Interviewer: A phenylalanine on a strand sits at the centre of this site. The target is a MoaD/ThiS family protein from unclassified Gammaproteobacteria, and the binder is a nanobody, both numbered sequentially along the chain.

Target: MTTIRFTSTIQRHVSAPDLEVDANTVDEALDRYFDRYPDVRSYVLDNQGAVRHHMLVLADGISITDRLRLSDSVGSDTELFIFQALSGG

Starting nanobody: QVQLVESGGGLVQAGGSLTLSCVASGRTSSLGTMGWFRQAPGKEREFVAAIMLRYNYRNYADSVKGRFTISRDDAKNTVYLQMNSLKPEETAVYYCAAVDDEDLNDSPGYWDYWGQGTQVTVSS

A model of the two together, with the target as the first chain:
């Protein structure tokens, strides 16, 4: 099972609890997440399905490489950690 | 409550190096991110570097990338800022900061805990 986890800052805006899903890629994992928690999608992805500019997605602490199609592999012990890097000035 | 104490500041010639330390004490198990800000005379406090303690994910201001390195010692609740190739304009009071959240934010108002600061003076 791949674990999907959001930071507490995002959880102040939308219900985004931890979830374990059975998936082989980042896009498959996130699709299963959004089936359960659809309001989270717009915080993570733009209207083209790419990771939003200010969002970071780490697979076991390493930034994913395919932010457009989300094709990076995940496994049964992978943790996807999703958060914002905000520049407020 | 969390207390942060900086050390390692001082006088250094341009091109030189310093290492700053920040020791966290108190209820440190809830800390998600630690970092460094600096304030030169007459200027606003500005972001320098941060480390998200999960995975040691690091973020730097553009002005210091490649010259400064943030690191930590898990066993001692200590964060370090290695500053190399220092420039006179980097003369400032350097502040350690921390927040419970695991997010990265370069705005001072985001950060909940602050040290008292340590003076760094870079002479030409």
């Amino acid at each position: 099972m791949t674990t999907i986890r959001f930071t507490s800052t995002i959880q102040r805006h939308v219900s985004a609890p931890d979830l374990e899903v059975d998936a082989n890629t980042v896009d498959e994992a996130l699709d299963r997440y959004f089936d359960r928690y659809p309001d989270v999608r717009s915080y993570v992805l733009d209207n083209q399905g790419a990771v939003r500019h200010h969002m970071l997605v780490l697979a076991d602490g390493i930034s994913i490489t395919d932010r457009l199609r989300l094709s990076d592999s995940v496994g049964s012990d992978t943790e996807l950690f999703i958060f914002q890097a905000l520049s407020g000035g | 409550q969390v207390q942060l104490v900086e050390s390692g500041g001082g006088l250094v010639q341009a091109g030189g190096s310093l290492t700053l330390s920040c020791v966290a004490s108190g209820r440190t198990s809830s800390l998600g991110t630690m970092g460094w800000f600096r304030q030169a005379p007459g200027k606003e406090r500005e972001f320098v570097a941060a480390i998200m303690l999960r995975y040691n994910y690091r973020n730097y201001a553009d002005s210091v990338k490649g010259r400064f390195t943030i690191s930590r010692d898990d066993a001692k609740n200590t964060v370090y800022l290695q500053m190399n190739s220092l420039k006179p304009e980097e003369t400032a009071v350097y502040y350690c900061a921390a927040v419970d959240d695991e997010d990265l934010n370069d705005s001072p108002g985001y950060w909940d805990y602050w040290g008292q600061g340590t003076q760094v003076t870079v002479s030409s």

What surrounds that residue?

Designer: The target's Phe83 forms a hydrophobic patch with Phe81, Leu56 and Leu58, covered by the binder's CDR2. CDR3 runs past the target's Arg5, Thr7, Thr9 and its tail around Leu86. Every structure and outcome here is a computed prediction, untested by experiment.

Interviewer: The first round changes the binder's Arg58 to Lys, in CDR2. The arginine has no steady contact with the target.

Designer: Predicted affinity is essentially unchanged. Lysine makes no steady contact either and keeps the charge. The starting design remains the parent sequence, the best so far.

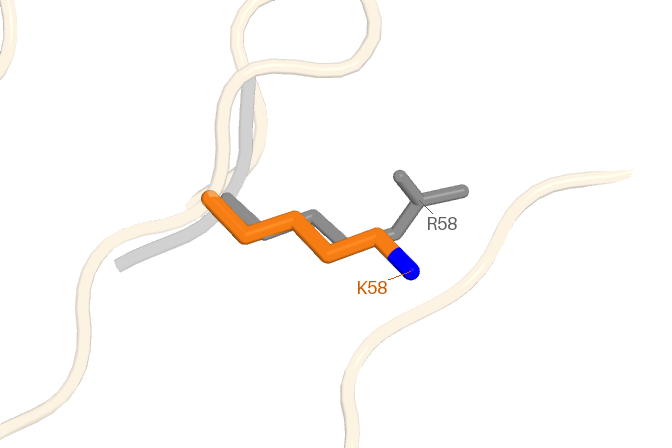
Arg58 to Lys, with the old side chain gray and the new one orange; target residues, blue in the close-ups, are too distant to appear here. The close-ups each come from a single predicted structure, whose polar contacts are dashed; the discussion ignores those that don't recur across predictions.

Interviewer: What about Arg54 to Tyr in CDR2, with Asn105 to Ala in CDR3? Arg54 forms a salt bridge with the target's Glu79, close to its like-charged Arg5. Asn105 grazes the target's Leu86 and Gly88.

Designer: The pair is predicted to weaken binding, and the model cannot place the binder reliably. Losing the salt bridge may matter, but the two effects cannot be separated.

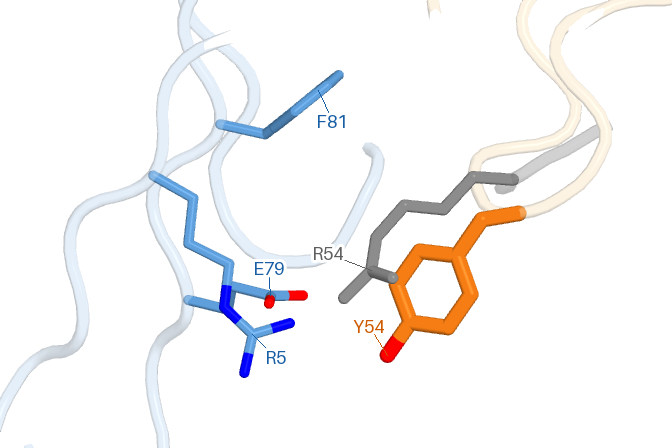
Arg54 to Tyr beside the target's Arg5, Glu79 and Phe81.

Interviewer: And Arg54 to Asp alone, reversing the charge at that salt bridge?

Designer: Predicted affinity falls, with no dependable pose. Aspartate might suit the target's Arg5, but it probably repels Glu79.

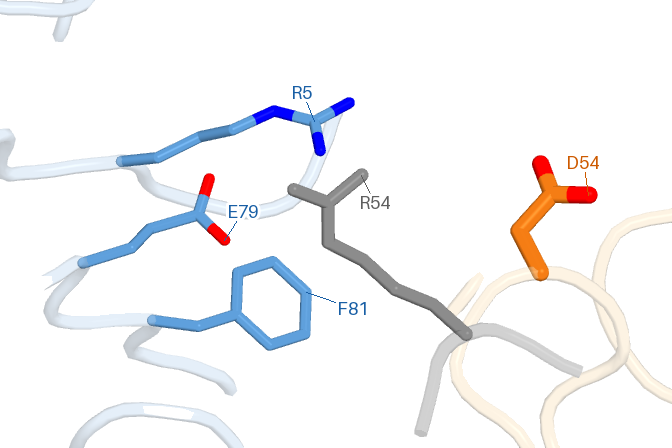
Arg54 to Asp near the target's Arg5, Glu79 and Phe81.

Interviewer: In CDR3, Tyr110 just brushes the target's Thr9. What does Tyr110 to Arg do?

Designer: It is predicted to be harmful, and the binder's placement becomes uncertain. So faint a contact hardly explains that, though the target's nearby Arg12 might disfavor another positive charge.

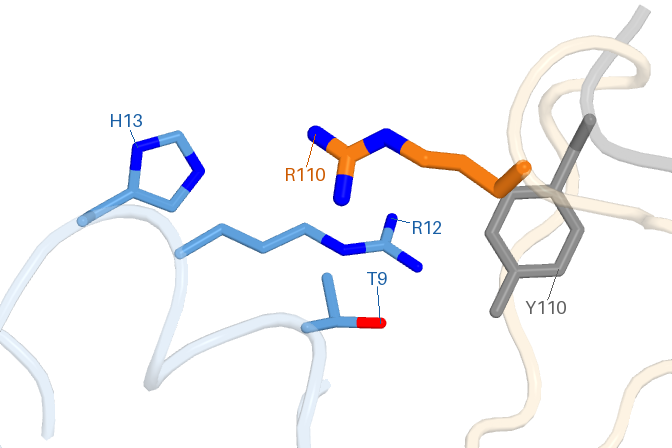
Tyr110 to Arg with the target's Thr9, Arg12 and His13.

Interviewer: Next come Asp101 to Leu and Leu104 to Phe, both in CDR3. Asp101 hydrogen-bonds to the target's Ser8 and forms a salt bridge with Arg12. Leu104 rests on Phe83 and pairs its backbone with the target's Leu86.

Designer: Together they are predicted to strengthen binding greatly, and this becomes the parent sequence. Leu101 only skims Ser8 and Thr9. Phe104 keeps the leucine's contacts, reaches the target's Ala85 and adds a backbone hydrogen bond with Gln84, whose backbone the binder's Asp103 also now engages. Closer pairing with that strand may outweigh the lost salt bridges, from Asp101 and also Arg54, but neither substitution can be credited alone.

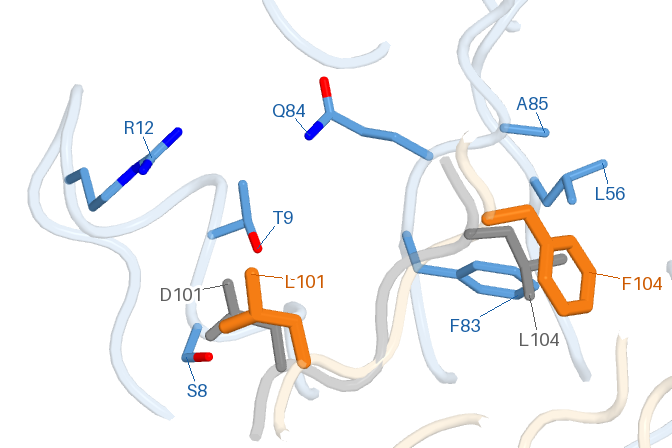
Leu104 to Phe and Asp101 to Leu, with target residues including Ser8, Arg12, Phe83, Gln84 and Ala85.

Interviewer: Tyr55, in CDR2, lies against the target's Leu58, Asp60, Gly61 and Phe81 and hydrogen-bonds to Glu79. How does Tyr55 to His fare?

Designer: Predicted affinity drops. Histidine keeps Leu58 and Phe81 and hydrogen-bonds to the target's Arg5, but loses Asp60, Gly61 and Glu79. The smaller ring probably cannot span the same surface.

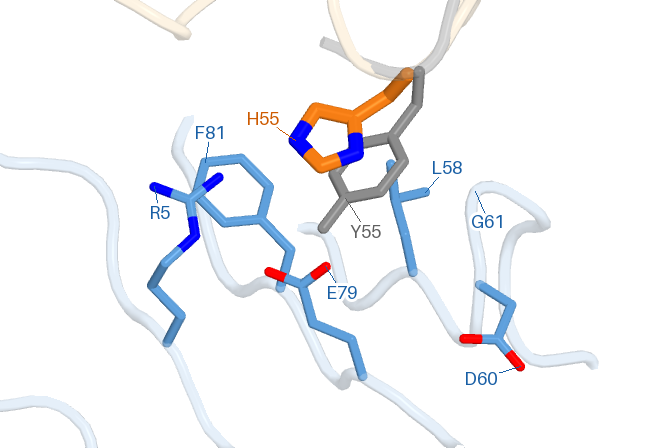
Tyr55 to His among the target's Arg5, Leu58, Asp60, Gly61, Glu79 and Phe81.

Interviewer: Then Asp106 to Trp, in CDR3. The aspartate pairs its backbone with the target's Leu86 and hydrogen-bonds to Ser87 and the Gly88 backbone.

Designer: That is predicted to weaken binding severely, and no reliable pose emerges. The tail likely prefers a compact hydrogen-bond acceptor to a bulky ring.

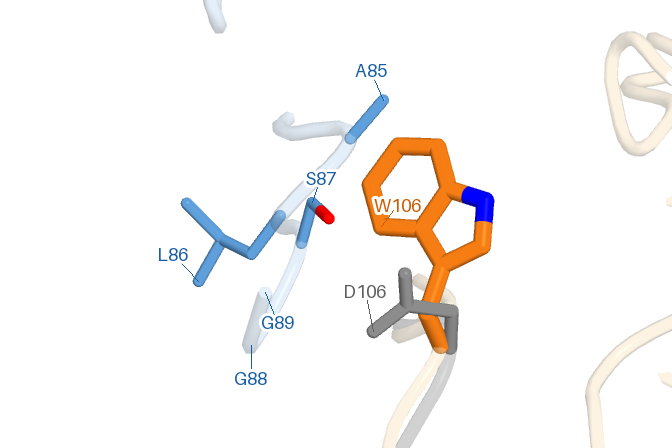
Asp106 to Trp, overlaid on the earlier pose, along the target's Ala85 to Gly89.

Interviewer: Glu102, in CDR3, forms a salt bridge with the target's Arg5, a backbone hydrogen bond to Thr7 and a contact with Phe81. What happens with Glu102 to Gln?

Designer: Predicted affinity falls sharply. Glutamine keeps only the Phe81 contact. Since the shape is nearly identical, the negative charge facing Arg5 appears to be what counts.

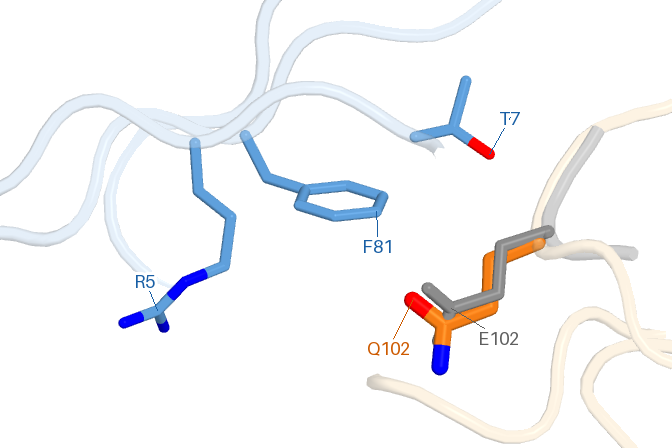
Glu102 to Gln with the target's Arg5, Thr7 and Phe81.

Interviewer: How about Tyr55 to Leu, at the ring lying between the target's Leu58, Phe81 and Glu79?

Designer: It is predicted to be very harmful, leaving the pose unresolved. Leucine offers neither a flat ring nor a hydroxyl, so hydrophobicity alone seems insufficient.

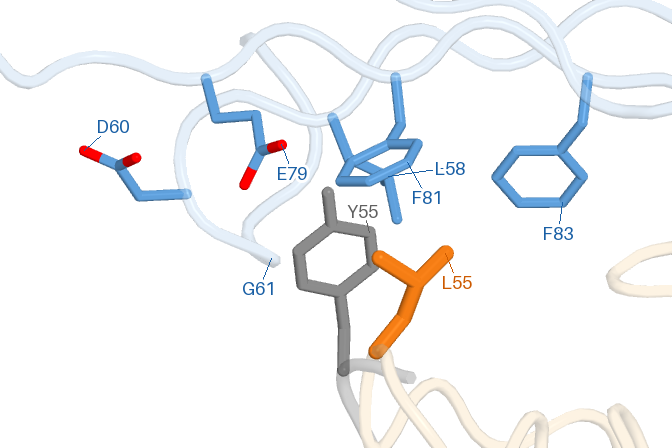
Tyr55 to Leu with target residues including Leu58, Glu79 and Phe81.

Interviewer: This round combines Tyr57 to Ile, in CDR2, with Asp106 to Val. Tyr57 covers the target's Leu58 and Phe83, while Asp106 holds the tail.

Designer: Predicted affinity falls steeply, and the model settles on no trustworthy pose. Isoleucine may cover less of the patch, and valine has no side-chain hydrogen bonds to offer. Either could be responsible.

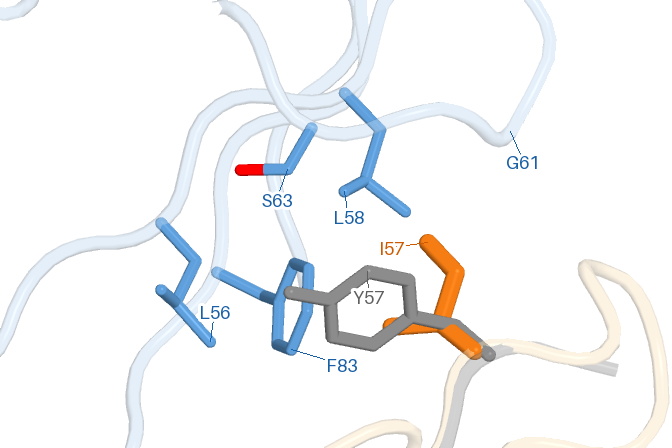
Tyr57 to Ile, overlaid on the earlier pose, near the target's Leu56, Leu58 and Phe83.

Interviewer: In CDR1, Thr33 makes no lasting contact with the target. What about Thr33 to Trp?

Designer: It is predicted to be helpful and enters the parent sequence. Tryptophan reaches the target's Phe83, plausibly burying aromatic surface that threonine is too short to cover. The binder's Met52 and Tyr57 gain contacts with the target's Leu58 and Leu56 respectively, although Tyr55 and Glu102 give up some of theirs.

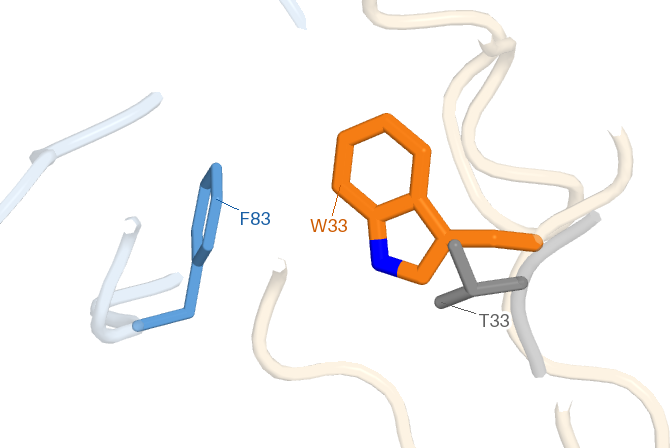
Thr33 to Trp beside the target's Phe83.

Interviewer: Met52, in CDR2, now touches the target's Leu58, Phe81 and Phe83. And Met52 to Leu?

Designer: Predicted affinity rises, so this is carried forward too. Leucine keeps both phenylalanines and lets go of Leu58. The salt bridges from the binder's Arg54 to Glu79 and Glu102 to Arg5 reappear. Perhaps the less flexible side chain seats the loop better.

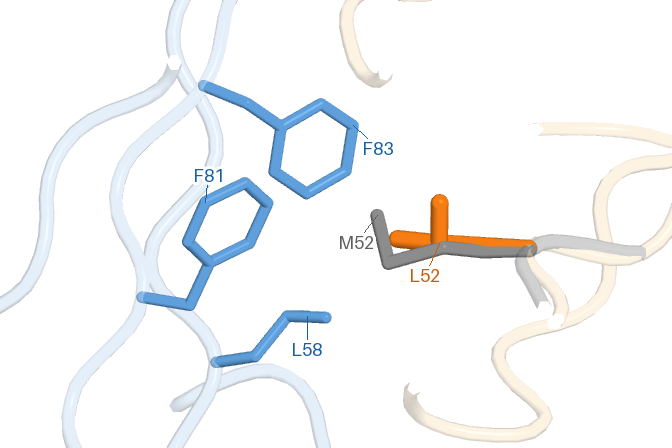
Met52 to Leu with the target's Leu58, Phe81 and Phe83.

Interviewer: Next, Tyr55 to Phe with Phe104 to Val. Tyr55 now hydrogen-bonds to the target's Arg5 as well as Glu79. Phe104 touches Ala85 and pairs its backbone with Gln84 and Leu86.

Designer: The combination is predicted to weaken binding greatly, with no convincing placement. One substitution removes a hydroxyl and the other shrinks a side chain beside the strand, and their shares are unknown.

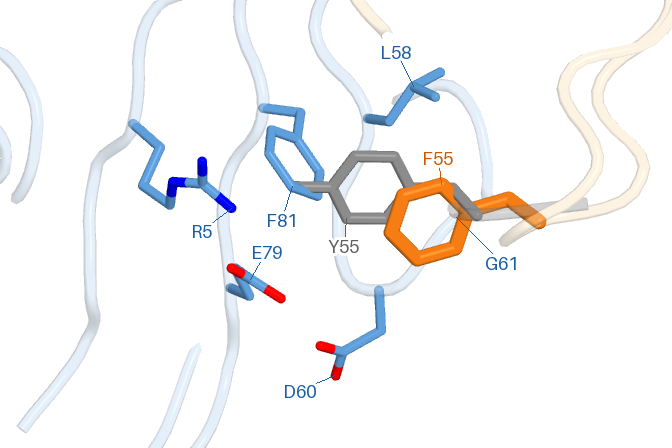
Tyr55 to Phe with target residues including Arg5, Glu79 and Phe81.

Interviewer: What of Leu101 to Ala with Asp103 to Gly? Leu101 grazes the target's Ser8, Thr9 and Arg12. Asp103, in CDR3, hydrogen-bonds to Thr7, Thr9 and the Gln84 backbone.

Designer: Predicted affinity is much lower. Alanine has no steady contact, and glycine only brushes the aspartate's former partners. The lost hydrogen bonds are the likelier cause, though this pair cannot establish it.

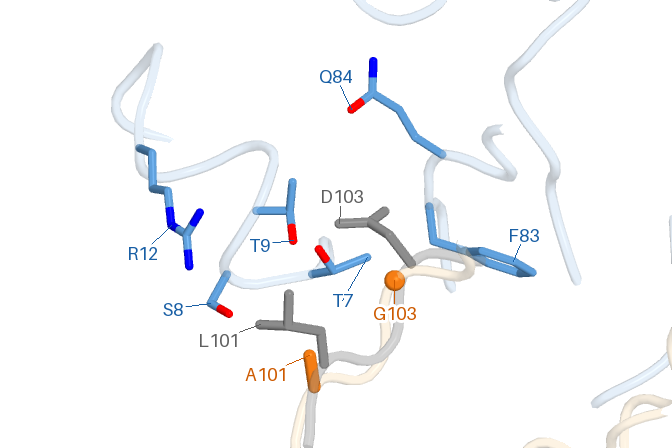
Asp103 to Gly and Leu101 to Ala, with target residues including Thr7, Ser8, Thr9, Arg12 and Gln84.

Interviewer: And Tyr55 to Leu together with Asp106 to Trp? Those are the residues bonding to the target's Arg5 and Glu79, and to its tail.

Designer: They are predicted to be strongly harmful. Leu55 still touches Gly61 and Phe81, and Trp106 keeps the Leu86 backbone pairing and a Ser87 contact, but their other hydrogen bonds vanish. The binder's Leu52 and Tyr57 also leave Phe83. That fits the predicted loss from each substitution alone.

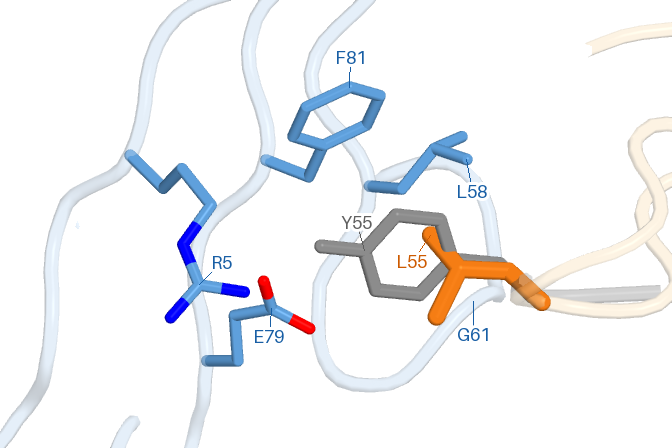
Tyr55 to Leu with the target's Arg5, Leu58, Gly61, Glu79 and Phe81.

Interviewer: What does Asp103 to Gln do, where the aspartate bonds to the target's Thr7, Thr9 and Gln84?

Designer: Predicted affinity falls a long way, and the pose is uncertain. Glutamine is longer and neutral, so it probably cannot reproduce the short carboxylate's hydrogen bonds.

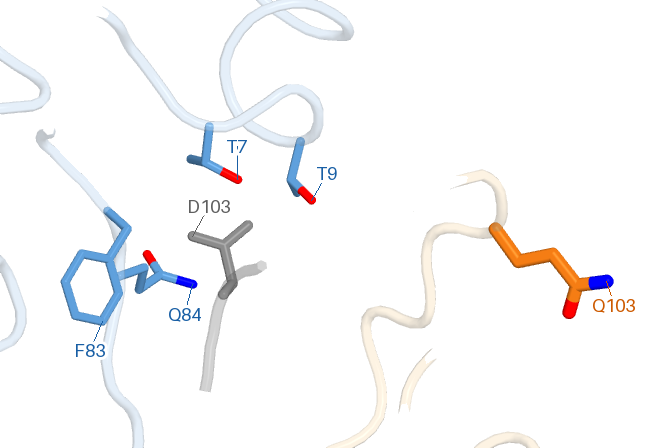
Asp103 to Gln, overlaid on the earlier pose, with the target's Thr7, Thr9, Phe83 and Gln84.

Interviewer: Which design comes out best overall?

Designer: The one carrying Thr33 to Trp, Met52 to Leu, Asp101 to Leu and Leu104 to Phe. It is predicted to bind far more strongly than the start, with a confidently modelled interface.

Final nanobody: QVQLVESGGGLVQAGGSLTLSCVASGRTSSLGWMGWFRQAPGKEREFVAAILLRYNYRNYADSVKGRFTISRDDAKNTVYLQMNSLKPEETAVYYCAAVDLEDFNDSPGYWDYWGQGTQVTVSS

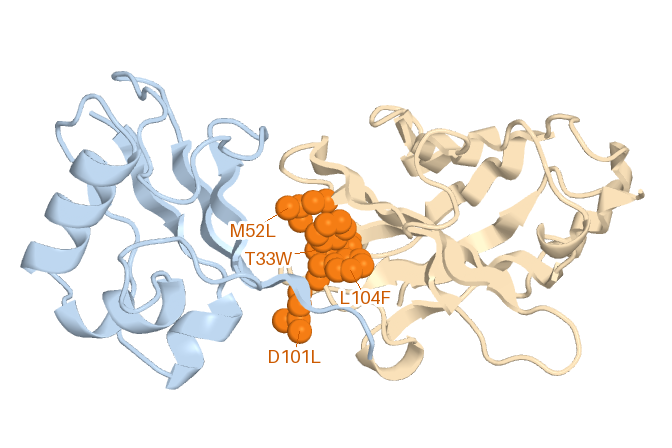
The final complex, with the target pale blue, the binder pale orange and the side chains that differ from the start as orange spheres.

Interviewer: So what does this target want from a binder?

Designer: The predictions favor hydrophobic cover over the target's Phe81, Phe83, Leu56 and Leu58, supplied by the binder's Trp33, Leu52 and Tyr57. At the patch's edge they favor Tyr55, with both ring and hydroxyl, and Arg54 facing the target's Glu79.

In CDR3, they favor Phe104, introduced together with Leu101, pairing its backbone with the target's Gln84 and Leu86. They also favor three acidic residues: Glu102 for the target's Arg5, Asp103 for Thr7 and Thr9, and Asp106 for Ser87 and Gly88. The salt bridge to the target's Arg12 appears dispensable. The changes to avoid, by these predictions, are neutralizing those three acids, adding bulk at binder position 106, shrinking Tyr55, making position 54 acidic and putting arginine at 110.